The target was NACHT, LRR and PYD domains-containing protein 1b allele 3-like from Myripristis murdjan, possibly just one domain of it: MSGDRHFVDKYRDALIQKVSLVEPVMGELLNRFVIDQEGYNRVMAQRTNQEKMKELYAGPLNACGPDEKDTFYHILNQLEPYLILELKSTK

The starting design was a 75-residue minibinder: RRRLLRRGRRFHRRIVREYDRAPRRMRRRLEDLVREFARALRAFLEAGDGDDDDALFERQLDILERYFEEILADA

Predicted structure:
């Protein structure tokens, strides 16, 4: 249903633009089995943070369900807590 | 309360800036530091209570900032 989007889907564009610690985020996503090694390698092959995040959303994350997206949210909150705080206050 | 959140934001911003310039060994230590900081910040935000929570978070920031300076000094 189109009514309730997951936080990481709702704020996709902001997360693509603003996540700074992309390498640690990708490492945790792999460690927690949100993405597989092939997806990790493809994302990390991109040059810039923005290109990496864009590839994450277009590839590995696109196949993920709510539980995997919850894990991604928690990883972001562990590494980018002020970005998450900022996005939660956007209304 | 807001003073401590601003101090924490500046601290996180400093860590991220140093991460971008750091050699690989230093990057791992900075990652661990960020995770410890985020844990402390989350506990502070979830507590939502009075001066004891502020004092605890401030002490945690003091410790984490000292550790950050140790990481930079070792580089």

Let's begin with the site. On one side, the target offered Leu21 and Pro24, with the acidic Glu23 and Glu28 nearby. On the other lay its stretch from Asn77 to Tyr82, and Leu85 beyond that.

The binder met this surface with two helices. From the first, the backbone of Leu5 and Arg9 hydrogen-bonded to the target's Tyr82, while Val16 and Tyr19 rested on its Leu21. From the second, Val34, Phe37, Ala38 and Leu41 supplied nonpolar packing, and Arg27 and Arg35 formed salt bridges with the target's Glu23 and Glu28, respectively.

All the structures and outcomes here were computed, and none was measured in an assay. Each variant was built on the running best, initially the starting design, and compared with it.

## Variant 1: L5N and H12K

Swapped into the running best, the L5N and H12K changes severely impaired predicted binding. The binder's Leu5 had hydrogen-bonded to the target's Tyr82 through its backbone. His12 had bonded to the backbone of the target's Leu79 and lain against Glu80, Pro81 and Tyr82. A flexible lysine might poorly replace that compact ring, but the variant could not be placed reliably on the target, and either change could have been responsible.

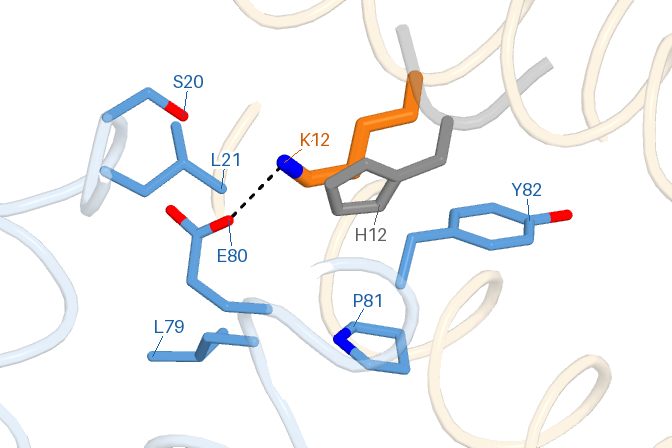
H12K near the target's Leu79, Glu80, Pro81 and Tyr82, with the old side chain in gray, the new one in orange and target residues in blue. In every panel, a dashed line is a polar contact in that particular model; the discussion ignores those that don't recur across predictions.

## Variant 2: L41V

L41V was likely, relative to the running best, detrimental to binding the target. Like the leucine, valine touched the target's Pro81 and Tyr82. Elsewhere, the binder's Arg42 reached the target's Asn77, while its Val34 lost touch with the target's Leu79. Valine is shorter and less comfortable in a helix, so it may have covered the same rings less snugly.

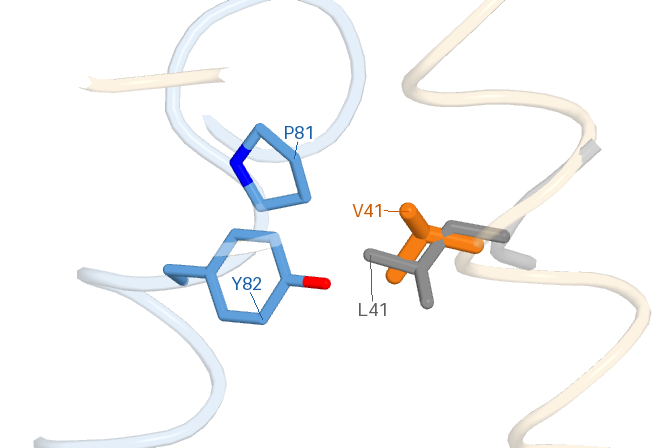
L41V beside the target's Pro81 and Tyr82.

## Variant 3: R35H and A38E

Predicted affinity after R35H and A38E stood far below that of the running best. The binder's Arg35 had paired with the target's Glu28 and leaned on Leu79, whereas histidine met only Gln78. Glutamate at 38 kept alanine's neighbours, the target's Gln78 and Pro81, and the binder's Val34 came away from the target's Leu21. Losing a salt bridge and adding an acid against an already acidic target could both have hurt.

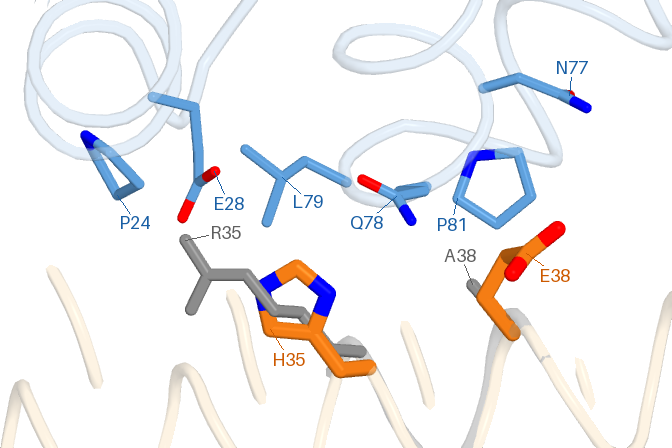
R35H and A38E with the target's Glu28, Gln78, Leu79 and Pro81.

## Variant 4: G8L and R9M

In modelled binding, the G8L and R9M variant greatly underperformed the running best. The binder's Gly8 had only grazed the target's Tyr82, while Arg9 had lain against it and hydrogen-bonded to it through the backbone. No trustworthy arrangement emerged for the new complex. Leucine may have crowded the tyrosine, though I can't separate that from the loss of arginine.

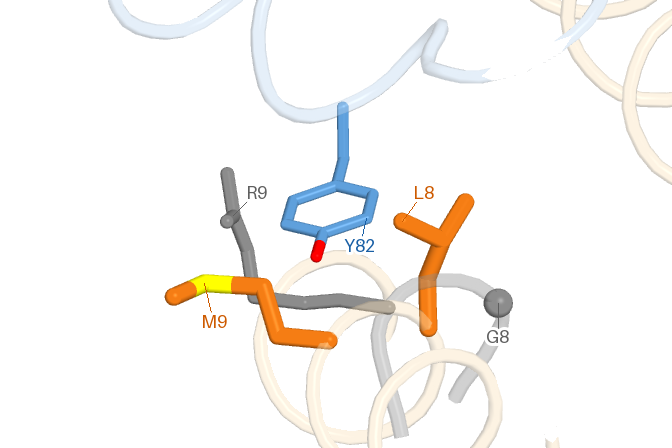
G8L and R9M next to the target's Tyr82.

## Variant 5: G8A and E31D

G8A with E31D gave a large predicted loss of affinity. These look like modest changes: a methyl group added beside the target's Tyr82, and a shortening of the binder's Glu31, which had rested on the target's Pro24. Yet the binder's position became uncertain, leaving no contacts to interpret. The methyl may have lacked room, or aspartate, a poor helix former, may have unsettled the second helix.

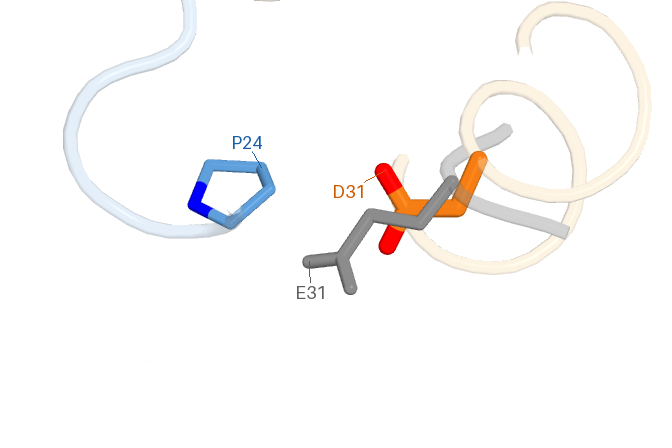
E31D beside the target's Pro24.

## Variant 6: Y19W

Following Y19W, the complex was predicted to be more stable. The binder's tyrosine had covered the target's Leu21 and Pro24. Tryptophan retained both and extended to Glu23, so its broader ring probably buried more of this patch. Since the change came alone, it gets the credit, and this variant became the running best.

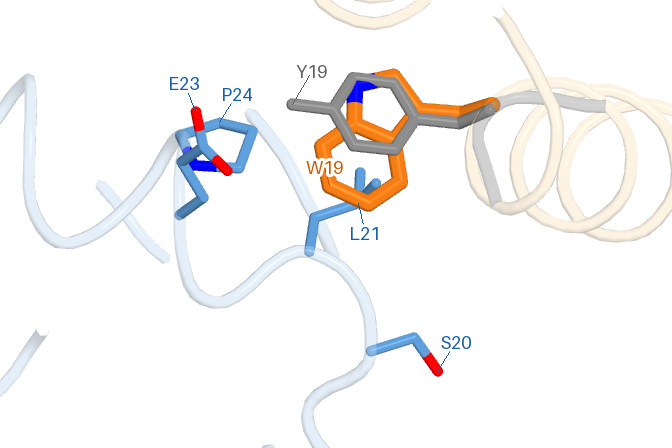
Y19W against the target's Leu21, Glu23 and Pro24.

## Variant 7: G8Y and V34I

Introduced into the running best, G8Y and V34I sharply weakened predicted binding. The new tyrosine pressed on the target's Tyr82, and isoleucine kept the target's Leu21 but lost Leu79. Although the binder's Arg42 picked up the target's Asn77, the hydrogen bonds from its Leu5, Arg9 and His12 all disappeared. That suggests bulk at position 8 displaced the first helix, with isoleucine possibly contributing.

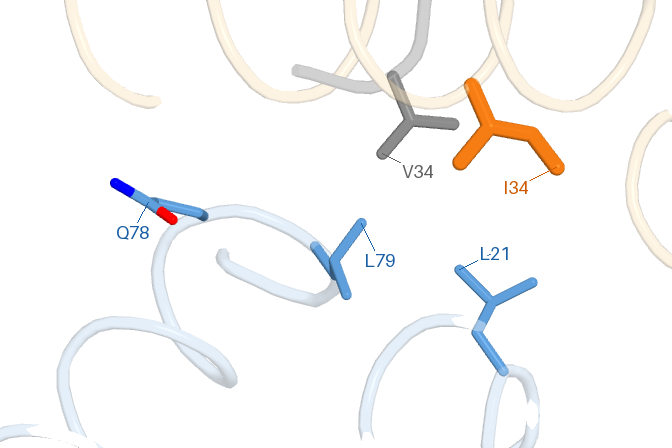
V34I among the target's Leu21, Gln78 and Leu79.

## Variant 8: V16S

V16S was likely to be very detrimental to binding, relative to the running best. Serine still touched the target's Leu21, as valine had, and added a hydrogen bond to its Ser20. Meanwhile, the binder's Glu31 ended up near the target's Glu28, bringing like charges together. The new bond apparently could not make up for that repulsion and the thinner nonpolar cover on the leucine.

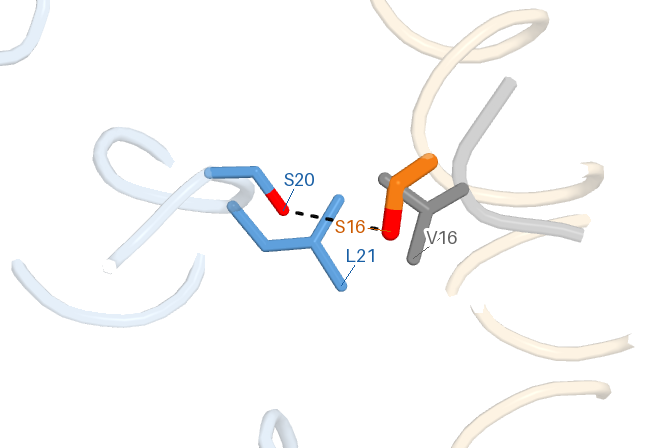
V16S near the target's Ser20 and Leu21.

## Variant 9: H12W and L45F

With H12W and L45F, computed affinity fell far below that of the running best. Tryptophan preserved histidine's packing on the target's Glu80, Pro81 and Tyr82, but gave up the hydrogen bond to the Leu79 backbone. Phenylalanine met the target's Leu85 just as leucine had, and the binder's Ala38 parted from the target's Gln78. The missing bond is a plausible cause, although either larger ring might have disturbed the fit.

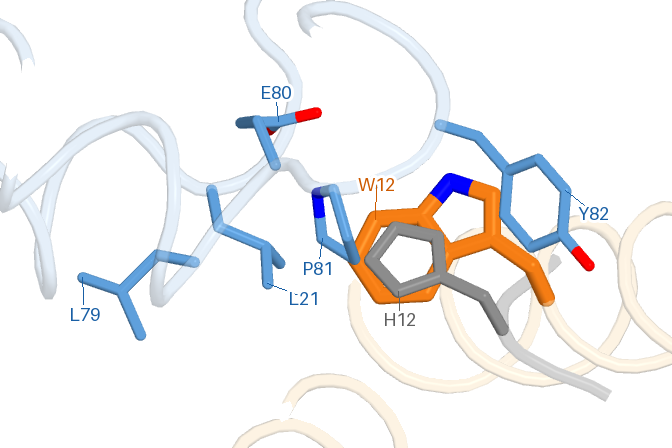
H12W alongside the target's Leu79, Glu80, Pro81 and Tyr82.

## Variant 10: R9K and L41Q

The predicted binding of the R9K and L41Q variant fell well short of the running best, by a wide margin. The binder's Arg9 and Leu41 had both lain against the target's Tyr82, with Leu41 also covering Pro81. Lysine kept the charge, while glutamine brought a polar amide to a nonpolar contact. I would suspect the glutamine, but the pairing and the absence of a dependable complex leave that open.

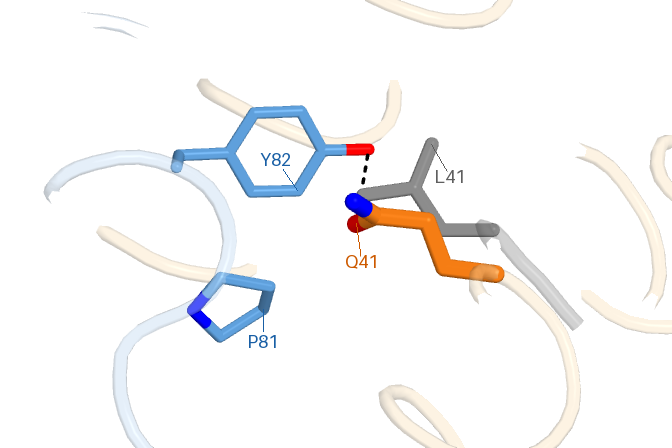
L41Q by the target's Pro81 and Tyr82.

## Variant 11: V16Q and W19I

V16Q together with W19I produced a steep predicted loss of affinity. Glutamine stayed on the target's Leu21, reached Ser20 and hydrogen-bonded to Glu80. Isoleucine also held Leu21, but surrendered tryptophan's contacts with the target's Glu23 and Pro24. Both changes reduced the hydrophobic surface offered to this patch, which may have outweighed the added bond.

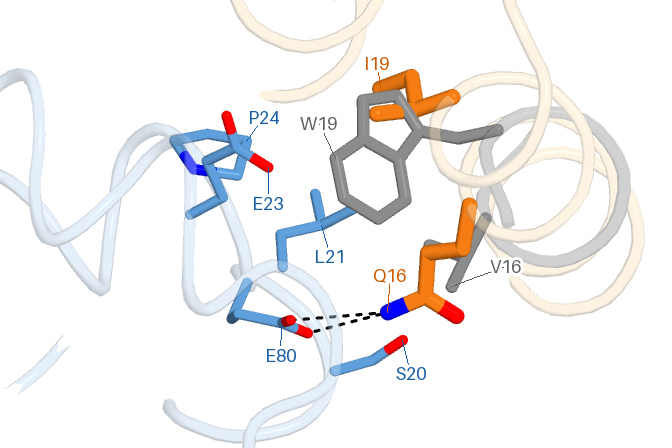
V16Q and W19I with the target's Ser20, Leu21, Glu23, Pro24 and Glu80.

## Variant 12: A38S and R42L

Following A38S and R42L, the modelled complex was more stable. Serine kept alanine's packing on the target's Gln78 and Pro81, and its hydroxyl added a hydrogen bond to the Gln78 backbone. Leucine settled against the target's Asn77, which arginine had hardly reached. The binder's Arg35 also gained packing on its salt-bridge partner, the target's Glu28. Either change might explain the gain, and both joined Y19W in the running best.

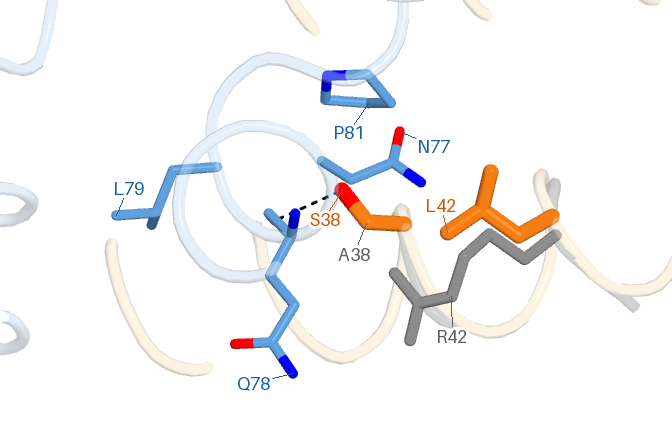
A38S and R42L facing the target's Asn77, Gln78 and Pro81.

## Variant 13: R9S and V34L

Placed in the running best, R9S and V34L impaired predicted binding. Serine maintained both the contact with the target's Tyr82 and the hydrogen bond, which needs only the binder's backbone. Leucine kept the target's Leu79 but let go of Leu21, and the binder's Arg35 no longer lay against the target's Glu28 or Leu79. The lost contacts point toward position 34, without clearing the serine.

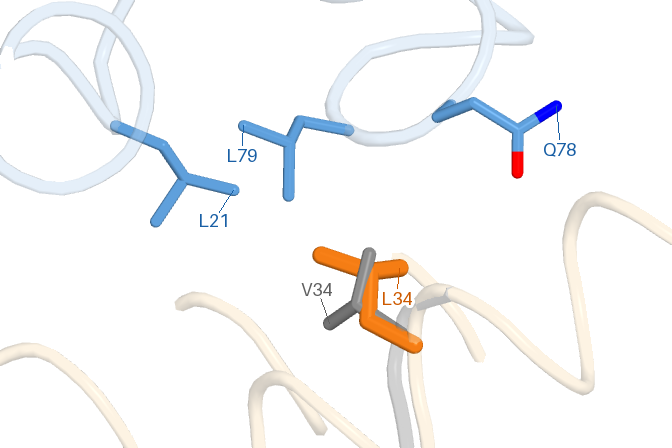
V34L near the target's Leu21, Gln78 and Leu79.

## Variant 14: G8I and V16Q

Relative to the running best, G8I with V16Q was expected to be highly detrimental to binding. Isoleucine lodged against the target's Tyr82, while glutamine left the target's Leu21 to hydrogen-bond with Ser20 and the Lys18 backbone. The binder's Phe37 gained the target's Pro81, and its Ser38 bonded to the target's Asn77 backbone, but its Glu31 approached the like-charged Glu28. As in the G8Y variant, the hydrogen bonds from the binder's Leu5, Arg9 and His12 vanished, again hinting at crowding at position 8.

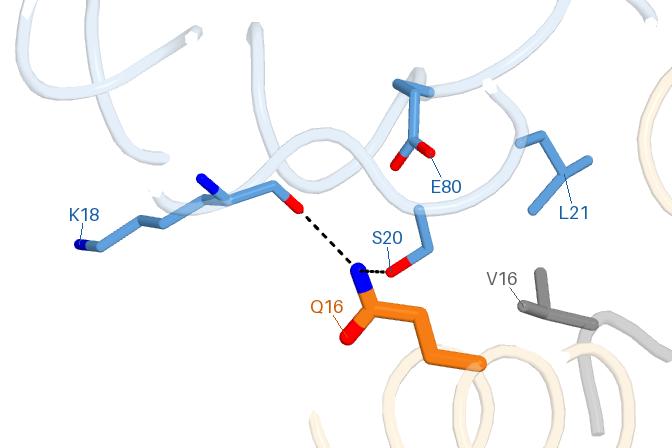
V16Q with the target's Lys18, Ser20 and Leu21.

## Variant 15: V16W

Predicted affinity after V16W lay far beneath that of the running best. Tryptophan took over valine's contact with the target's Leu21, but the binder's Trp19 lost its own. The binder's Glu31 also left the target's Pro24, and its Arg35 traded packing on the target's Glu28 for Gln78. The large ring seems to have pushed its neighbours aside. Taken with V16S, this suggests that position 16 needed both nonpolar character and modest size.

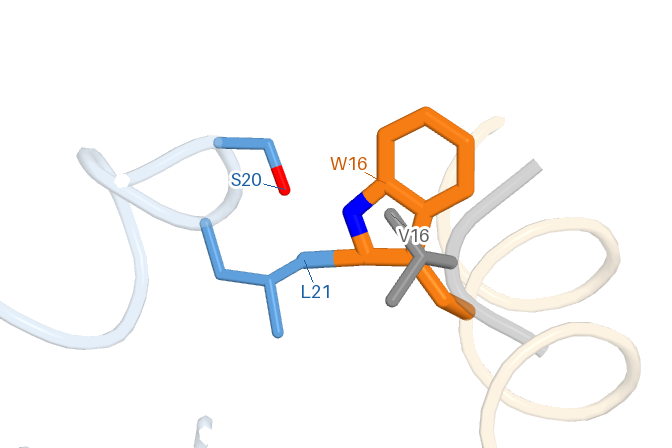
V16W beside the target's Ser20 and Leu21.

## Variant 16: V34T

The V34T variant underperformed the running best in computed binding. Threonine is nearly valine's shape, with a hydroxyl replacing a methyl. It kept the target's Leu79 but lost Leu21, and the binder's Arg35 stopped packing against the target's Glu28. Isoleucine and leucine had each also missed one of those target leucines, so spanning them probably depended on valine's shape as well as its hydrophobicity.

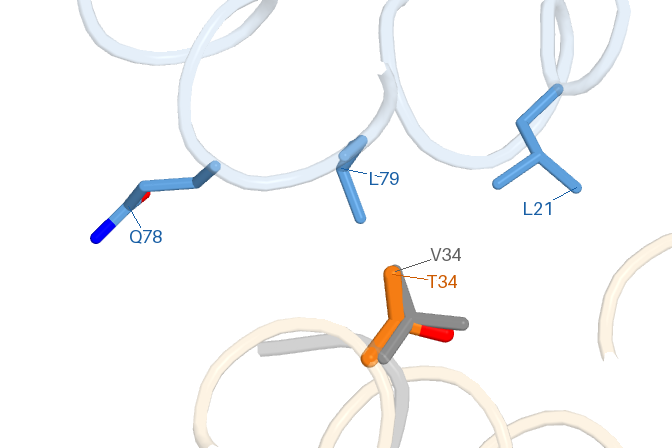
V34T by the target's Leu21, Gln78 and Leu79.

## Variant 17: G8H and R35N

G8H with R35N brought a large predicted loss of affinity. Histidine put a ring where the binder's glycine had skimmed the target's Tyr82. Asparagine, short and neutral, replaced an arginine that had lain along the target's Glu28 and Leu79 and formed a salt bridge with the former. The complex was too uncertain to read, so crowding and the loss of charge both remain possible explanations.

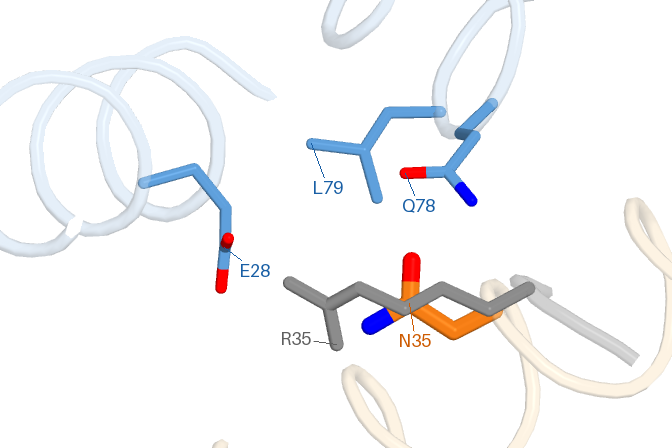
R35N near the target's Glu28, Gln78 and Leu79.

## What the target wanted

The overall best was variant 12, carrying Y19W, A38S and R42L, and it was predicted to bind far better than the starting design: RRRLLRRGRRFHRRIVREWDRAPRRMRRRLEDLVREFSRALLAFLEAGDGDDDDALFERQLDILERYFEEILADA

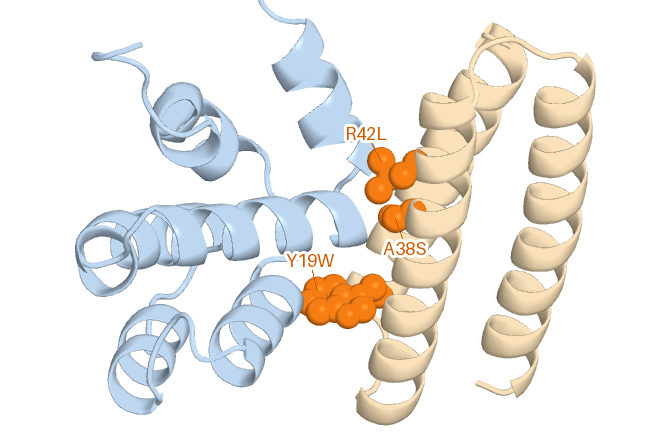
The whole final complex, with the target in pale blue, the binder in pale orange and the side chains that differ from the start as orange spheres.

So what did the predictions favor? Around the target's Leu21 and Pro24, they favored a broad aromatic ring at binder position 19, with valine at 16 and 34. Serine and tryptophan at 16 each cost a great deal, and even threonine at 34 was a loss.

Around the target's Pro81 and Tyr82, they favored leucine over valine at binder position 41, and a close approach by the first helix, with Gly8, backbone hydrogen bonds from positions 5 and 9, and His12 bonded to the target's Leu79 backbone. Every variant replacing Gly8 or His12 fared far worse, although each carried a second change.

Beside the target's Asn77 and Gln78, they favored a small hydrogen-bond donor at binder position 38 together with leucine at 42. Variants that gave up the binder's Arg35, the partner of the target's Glu28, did poorly, again in paired changes. The binder's Arg27 and Phe37 also held the interface but were never varied.

The predictions argued against adding bulk at binder positions 8 and 16, bringing acids close to the target's Glu28, and trading nonpolar cover on its Leu21 for extra hydrogen bonds.